The binder, a nanobody, covered a surface of strands, loops and flanking helices on a Peptostreptococcaceae protein annotated as dinitrogenase iron-molybdenum cofactor. The patch included the target's N-terminus and mixed hydrophobic side chains with acidic ones and exposed backbone. All structures and binding effects described here were computed, not measured.

Target sequence: MKICFPVKEDKGLDSVLYGHFGTAPIFIVCDTETGEFEAVENGHLDPATGKHPEGQCNPVKALNGAVVDVAVVAGIGKGAMMKLGEAGISVYQGNSLLNVKGNLDMIKEGKLILFDINKTCLHHH

Starting binder sequence: QVQLQESGGGLVQPGGSLRLSCAASGSISDFNILGWYRQDPGKGRELVALISKRGRTLYAGSVKGRFTISRDNAKNTVYLEMSSLKPEDTAVYYCNAYRYTRSGSAETFWGQGTQVTVSS

Co-folded model of the target and the binder:
Amino acid sequence: MKICFPVKEDKGLDSVLYGHFGTAPIFIVCDTETGEFEAVENGHLDPATGKHPEGQCNPVKALNGAVVDVAVVAGIGKGAMMKLGEAGISVYQGNSLLNVKGNLDMIKEGKLILFDINKTCLHHH
Amino acid sequence: QVQLQESGGGLVQPGGSLRLSCAASGSISDFNILGWYRQDPGKGRELVALISKRGRTLYAGSVKGRFTISRDNAKNTVYLEMSSLKPEDTAVYYCNAYRYTRSGSAETFWGQGTQVTVSS
Repeated sequence: MKICFPVKEDKGLDSVLYGHFGTAPIFIVCDTETGEFEAVENGHLDPATGKHPEGQCNPVKALNGAVVDVAVVAGIGKGAMMKLGEAGISVYQGNSLLNVKGNLDMIKEGKLILFDINKTCLHHH
Repeated sequence: QVQLQESGGGLVQPGGSLRLSCAASGSISDFNILGWYRQDPGKGRELVALISKRGRTLYAGSVKGRFTISRDNAKNTVYLEMSSLKPEDTAVYYCNAYRYTRSGSAETFWGQGTQVTVSS
């Protein structure tokens, strides 16, 4: 399984999750079959501003040609989640209190929960 | 709309083997993730194995090396081959399928479960 983690900076498996998929500077892509991992620079950010083009949500382009089956995220916008899903990439809830290794350990313990895009809205009820 | 039906559970001795099957009422080729979960009484469901649309697999640490997930798109069926079974593998096993709709919603489907009991 190829698992993608949006991160702030490349510290390998010690990398801290970044709170927004589309603007993550780097992705750590882990292969759970081989134990190998790589850092992938976001292919959709303006190098001068660190932002993606205004009004353009392209999370597949952000992955910069990396092969990914699953994204484990601290946060993601609805448009990005939809486009990842259309590309065959499923989105799961990451634990932002853990680094990439901690999230991988959580997954090995069988703790993997689909991302709830409506979680913030549900608190009103 | 898509219905999932598990089969192949039963009583087996420690060290034994079982093959679970999950038959879908429709095409499984459109699902982003197919998987198996299991549940003990009084616990939440835990991940056992996933298989992606591209055929890559993920296993819980407790089953890695003993269990094998596979898919047969022509038969619309997901399998879990279990070997070297332990009493700790005793649970209800659920098939799960996950896809996105064109409206941007996520759809998840669960089977009704099949009991696996590993007892000496």

In the starting model, the binder's CDR2 gathered around target Met1 and Asp69, with Ser52 hydrogen bonding to the aspartate and Arg54 and Arg56 forming salt bridges to it. CDR1 lay against target Met1, Gly88 and Ser90, CDR3 reached Met81, Gly85 and Leu114, and the framework made backbone hydrogen bonds to Lys108 and Gly110. Each design was compared with the baseline, the best design up to that point.

Threonine in place of Ser52, with leucine in place of Gly104, likely disfavored complex formation strongly. Ser52 had rested against target Met1 and bonded to Asp69, while Gly104 in CDR3 only grazed target Met82. The variant could not be placed reliably on the target, so no new contacts showed which substitution was responsible.

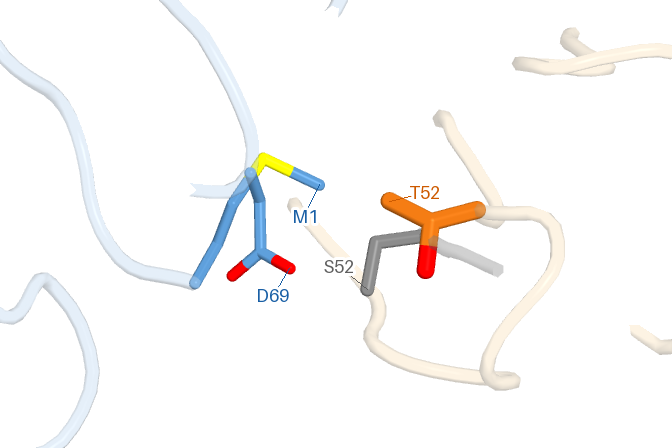
Threonine (orange) in place of binder Ser52 (gray), with target Met1 and Asp69 (blue). These views use one predicted model apiece and draw its polar contacts as dashes; the text counts only contacts that most of the models share.

With tyrosine in place of Leu58 and glutamate in place of Tyr100, binding would probably have been severely compromised. Leu58 in CDR2 had nestled among target Met1, Thr32 and Ile107, and Tyr100 in CDR3 had covered target Met81 and Gly85 while bonding to the Val91 backbone. No dependable complex emerged. A bulky ring at the first site or a charge at the largely nonpolar second could have been the cause.

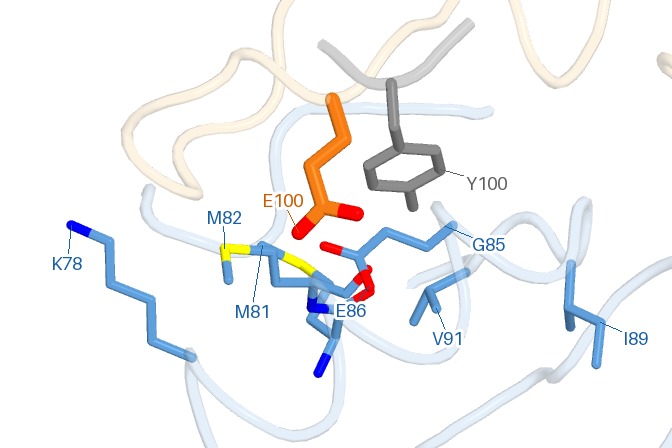
Glutamate in place of binder Tyr100, near target Met81, Gly85, Glu86 and Val91.

For threonine in place of Ser52 together with tyrosine in place of Leu58, affinity was estimated to be far below the baseline's. Both original residues touched target Met1, so enlarging them may have crowded it, although the modelled arrangement was too uncertain to show this. The starting sequence remained the baseline.

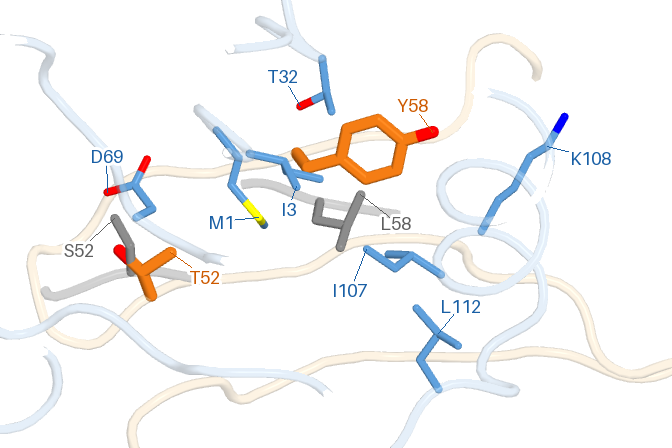
Tyrosine in place of binder Leu58 and threonine in place of Ser52, with target Met1, Thr32, Asp69 and Ile107.

Methionine in place of Leu50, with isoleucine in place of Tyr100, likely favored complex formation. Leu50 in CDR2 had only brushed target Met1, Tyr92 and Leu112, whereas the longer, flexible methionine settled against Met1 and Leu112. Ile100 kept contact with target Met81 and Gly85 and leaned on Val91, whose backbone now bonded to binder Tyr98 instead. Binder Thr108 also reached target Leu114, while Ile33 left target Met1. Closer hydrophobic packing plausibly explained the gain, and both substitutions were carried forward, their contributions unresolved.

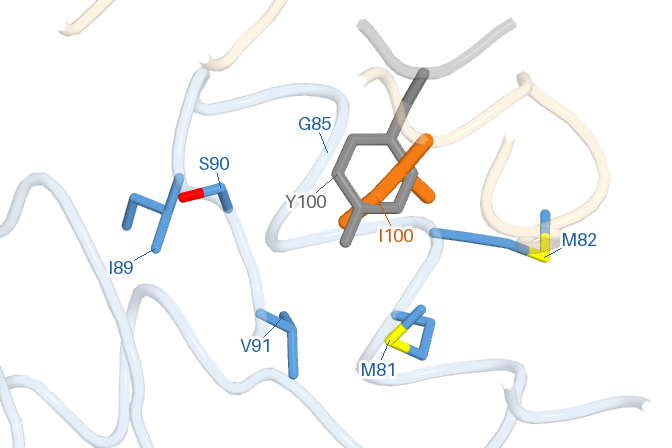
Isoleucine in place of binder Tyr100, near target Met81, Gly85 and Val91.

Had phenylalanine been put in place of Met50 and glutamine in place of Gly104, binding would probably have suffered. Phe50 kept target Leu112 but exchanged Met1 for Tyr92, and Gln104 met target Met82 and bonded to Glu86. Meanwhile, binder Tyr98 and Ile100 both lost their hold on target Val91. The new contacts apparently did not repay those displaced, and neither substitution was kept.

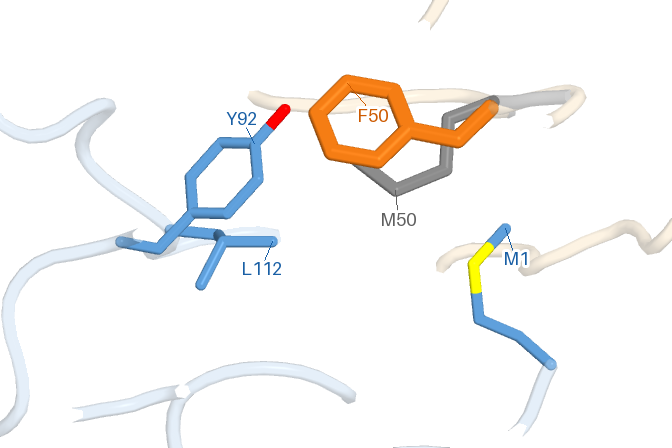
Phenylalanine in place of binder Met50, with target Met1, Tyr92 and Leu112.

The design with serine in place of Lys53 and leucine in place of Tyr98 had a higher estimated affinity than the baseline. Lys53 had scarcely reached target Gly88, and the serine made no lasting contact in this model. Leu98 retained target Leu114 but gave up Ser90 and the bond to Val91. Elsewhere, binder Ile33 regained target Met1 and the Thr57 backbone bonded to target Thr32 and Glu33, while some other contacts lapsed. These exchanges did not clearly explain the improvement. Both substitutions joined the baseline.

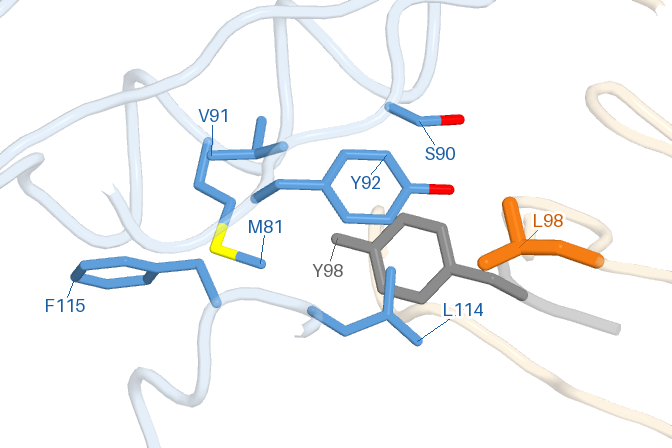
Leucine in place of binder Tyr98, near target Ser90, Val91, Tyr92 and Leu114.

Threonine in place of Gly104, on its own, likely disfavored complex formation. Glycine had skimmed target Met81 and Met82, and threonine pressed against Lys78 and Met82, so lost contact was not the explanation. Glycine allows backbone shapes that other residues resist, and CDR3 may have needed that freedom. The glycine stayed.

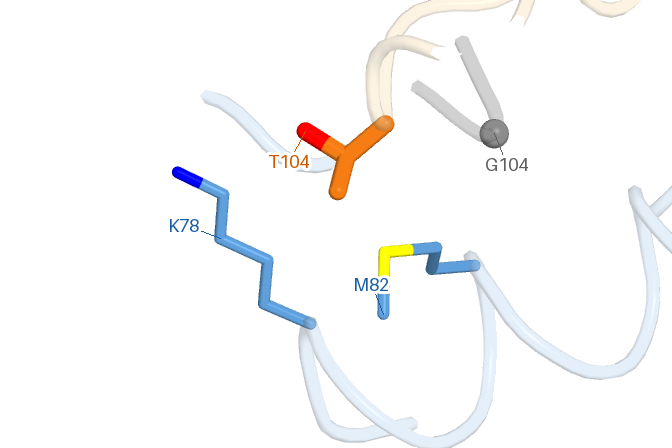
Threonine in place of binder Gly104, with target Lys78 and Met82.

With isoleucine in place of Arg56 and leucine in place of Ile100, binding would probably have been greatly weakened. Arg56 had lain along target Lys2 and formed a salt bridge with Asp69, while Ile100 sat on target Gly85. The variant found no convincing position on the target. Isoleucine lacks arginine's reach and charge, and leucine branches differently from isoleucine, but these effects could not be separated.

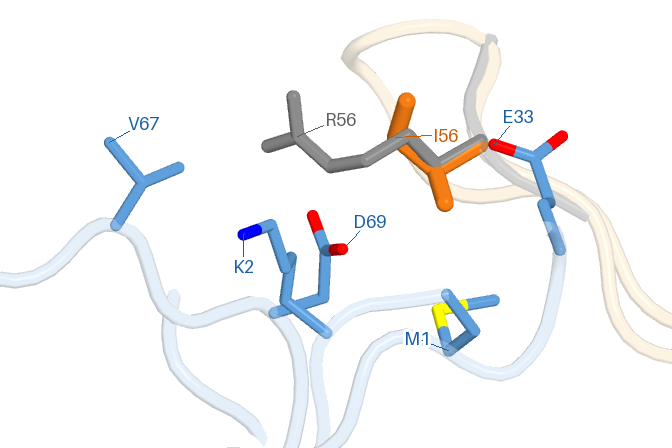
Isoleucine in place of binder Arg56, overlaid on the baseline's pose, with target Met1, Lys2 and Asp69.

Affinity was estimated to fall far below the baseline's with tyrosine in place of Leu58 and leucine in place of Ile100. The former had filled the space by target Met1, Thr32 and Ile107, and the latter had covered Gly85. As with the earlier Tyr58 designs, no trustworthy complex was obtained. This suggested that the site suited leucine better than a large ring, though tyrosine had always come with a second substitution.

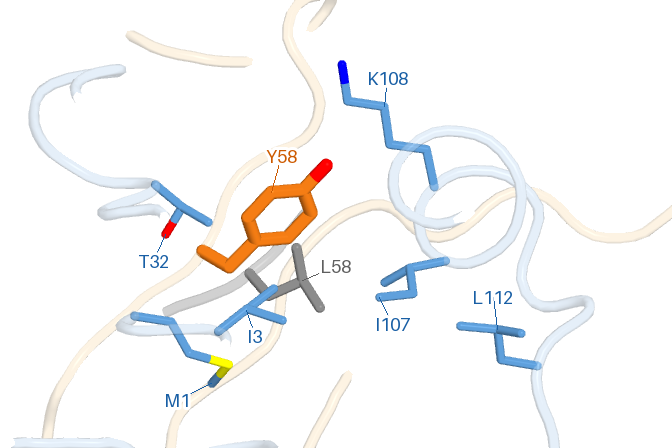
Tyrosine in place of binder Leu58, near target Met1, Ile3, Thr32 and Ile107.

Asparagine in place of Ile33, with threonine in place of Ser52, likely left complex formation about unchanged. In CDR1, Asn33 traded nonpolar contact with target Met1 for hydrogen bonds to Ser90 and Tyr92. Thr52 lost serine's bond to target Asp69 and only just reached that residue and Met1, and the binder's Thr57 backbone released target Thr32 and Glu33. Gains and losses may have cancelled. Threonine was thus tolerable at position 52 in this setting, but the baseline stood.

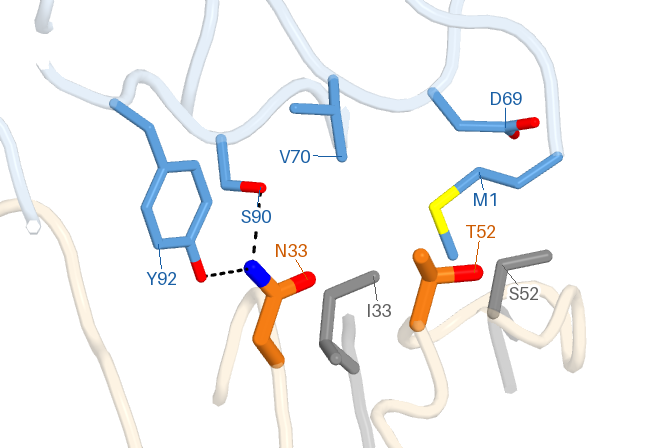
Asparagine in place of binder Ile33 and threonine in place of Ser52, with target Met1, Asp69, Ser90 and Tyr92.

If arginine had been put in place of Ile33 and leucine in place of Ile51, binding would probably have been badly impaired. Ile33 had rested on target Met1, which Ile51 hardly contacted. No reliable bound arrangement was found. A long, charged side chain may have been hard to fit at position 33, or the change at 51 may have disturbed CDR2.

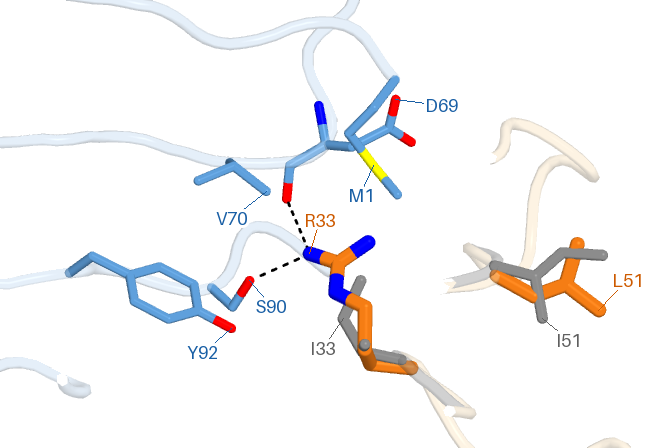
Arginine in place of binder Ile33 and leucine in place of Ile51, with target Met1, Val70, Ser90 and Tyr92.

The design with glutamine in place of Thr57 and phenylalanine in place of Leu98 had a lower estimated affinity than the baseline. Gln57 preserved the backbone bond to target Met1 but lost threonine's bonds to Thr32 and Glu33. Phe98 contacted target Ser90 instead of Leu114. Binder Asn32 and Ile33 also gained Ser90, seemingly too little to offset the lost hydrogen bonds and hydrophobic contact. Both substitutions were dropped.

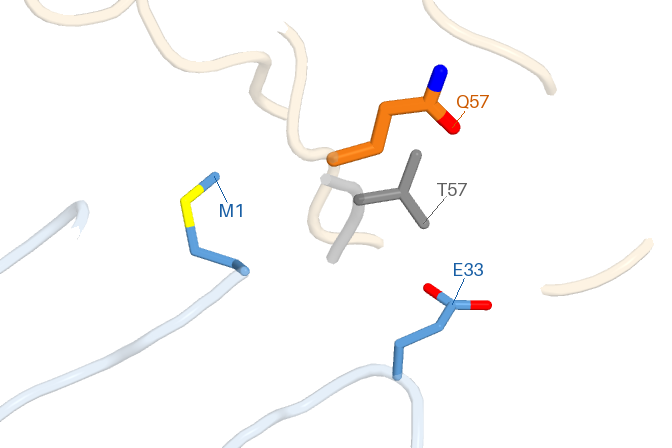
Glutamine in place of binder Thr57, with target Met1 and Glu33.

Serine in place of Ile33, made alone, likely favored complex formation. Contact with target Met1 gave way to a hydrogen bond with Tyr92, and the neighboring binder Asn32 settled against target Ile89 and Ser90, bonding to the Ile89 backbone. A small polar residue may have let CDR1 sit closer, outweighing the loss of binder Arg56's contact with target Lys2 and Thr57's backbone bonds to target Met1 and Thr32. Ser33 entered the baseline.

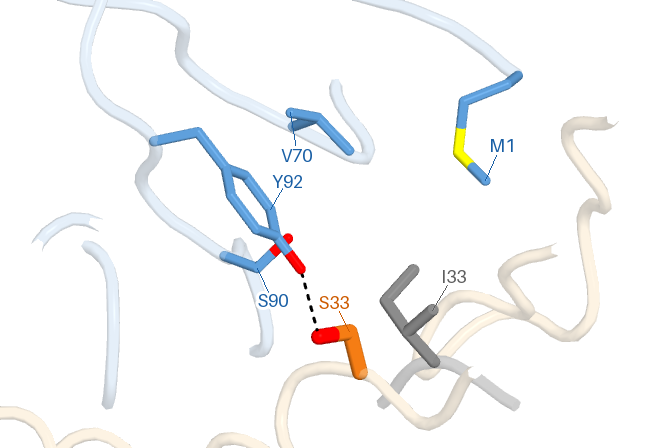
Serine in place of binder Ile33, with target Met1, Val70, Ser90 and Tyr92.

With lysine in place of Ser52 and arginine in place of Ser103, binding would probably have been sharply reduced. Ser52 had fitted against target Met1 and bonded to Asp69, while Ser103 lay at the fringe near target Lys78 and Met82. The variant's placement was too uncertain to interpret. Although lysine complements aspartate in charge, it may have been too long for this spot, and Arg103 may have been repelled by target Lys78.

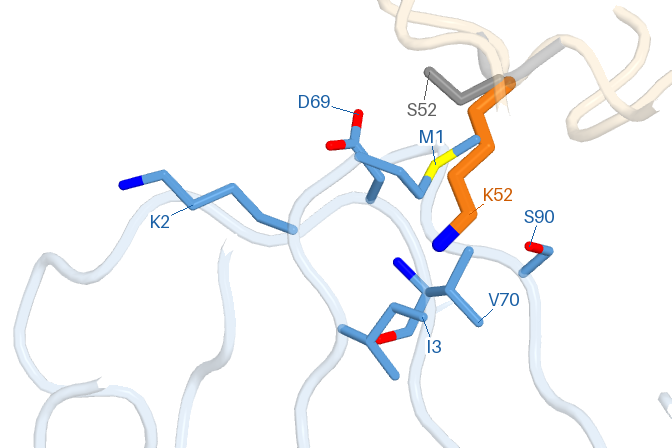
Lysine in place of binder Ser52, overlaid on the baseline's pose, with target Met1, Lys2, Asp69 and Val70.

For asparagine in place of Ser33 with methionine in place of Arg56, affinity was estimated to be close to the baseline's. Asn33 kept the bond to target Tyr92 and added contact with Ser90, while Met56 lay against target Met1 and Asp69 as arginine had. Binder Met50 lost target Tyr92, and Ser52 lost target Met1. Arg56 had no salt bridge in this baseline, which may explain why a long neutral chain could stand in. Neither substitution was adopted.

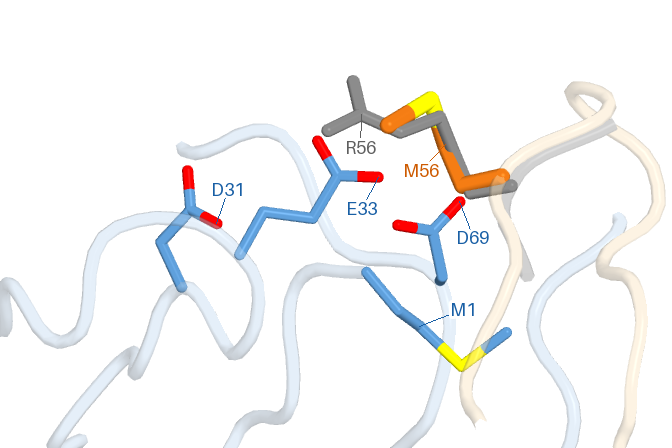
Methionine in place of binder Arg56, with target Met1, Asp31, Glu33 and Asp69.

The best design overall carried Ser33, Met50, Ser53, Leu98 and Ile100. It was predicted to bind far better than the starting sequence, through a confidently modelled interface.

Its sequence: QVQLQESGGGLVQPGGSLRLSCAASGSISDFNSLGWYRQDPGKGRELVAMISSRGRTLYAGSVKGRFTISRDNAKNTVYLEMSSLKPEDTAVYYCNALRITRSGSAETFWGQGTQVTVSS

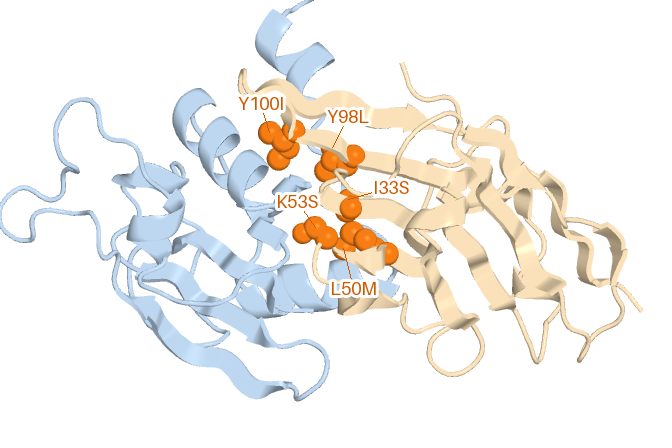
The whole final complex, with the target pale blue, the binder pale orange and the substituted side chains as orange spheres.

The predictions favored a binder whose CDR2 enclosed target Met1 and Asp69, with a flexible hydrophobic residue at 50, a small hydrogen bond donor at 52, a salt-bridging arginine at 54, a long side chain at 56 and leucine at 58. In the final model, binder Ser53 and Asn32 bonded to exposed target backbone, while framework Leu47 and Gly61 held target Gly110 and Lys108. The clearest single gain came from a small polar residue at 33, facing target Tyr92. In CDR3, the preferred designs had aliphatic side chains, with Leu98 ending up against target Ser90 and Tyr92, and Ile100 against Met81, Gly85 and Val91.

The predictions argued against replacing binder Gly104, even when that added contacts. Less certainly, because they were tested only in pairs, they also disfavored aromatic rings at 50, 58 and 98, long positive side chains at 33 and 52, isoleucine at 56, glutamine at 57, and glutamate or leucine at 100.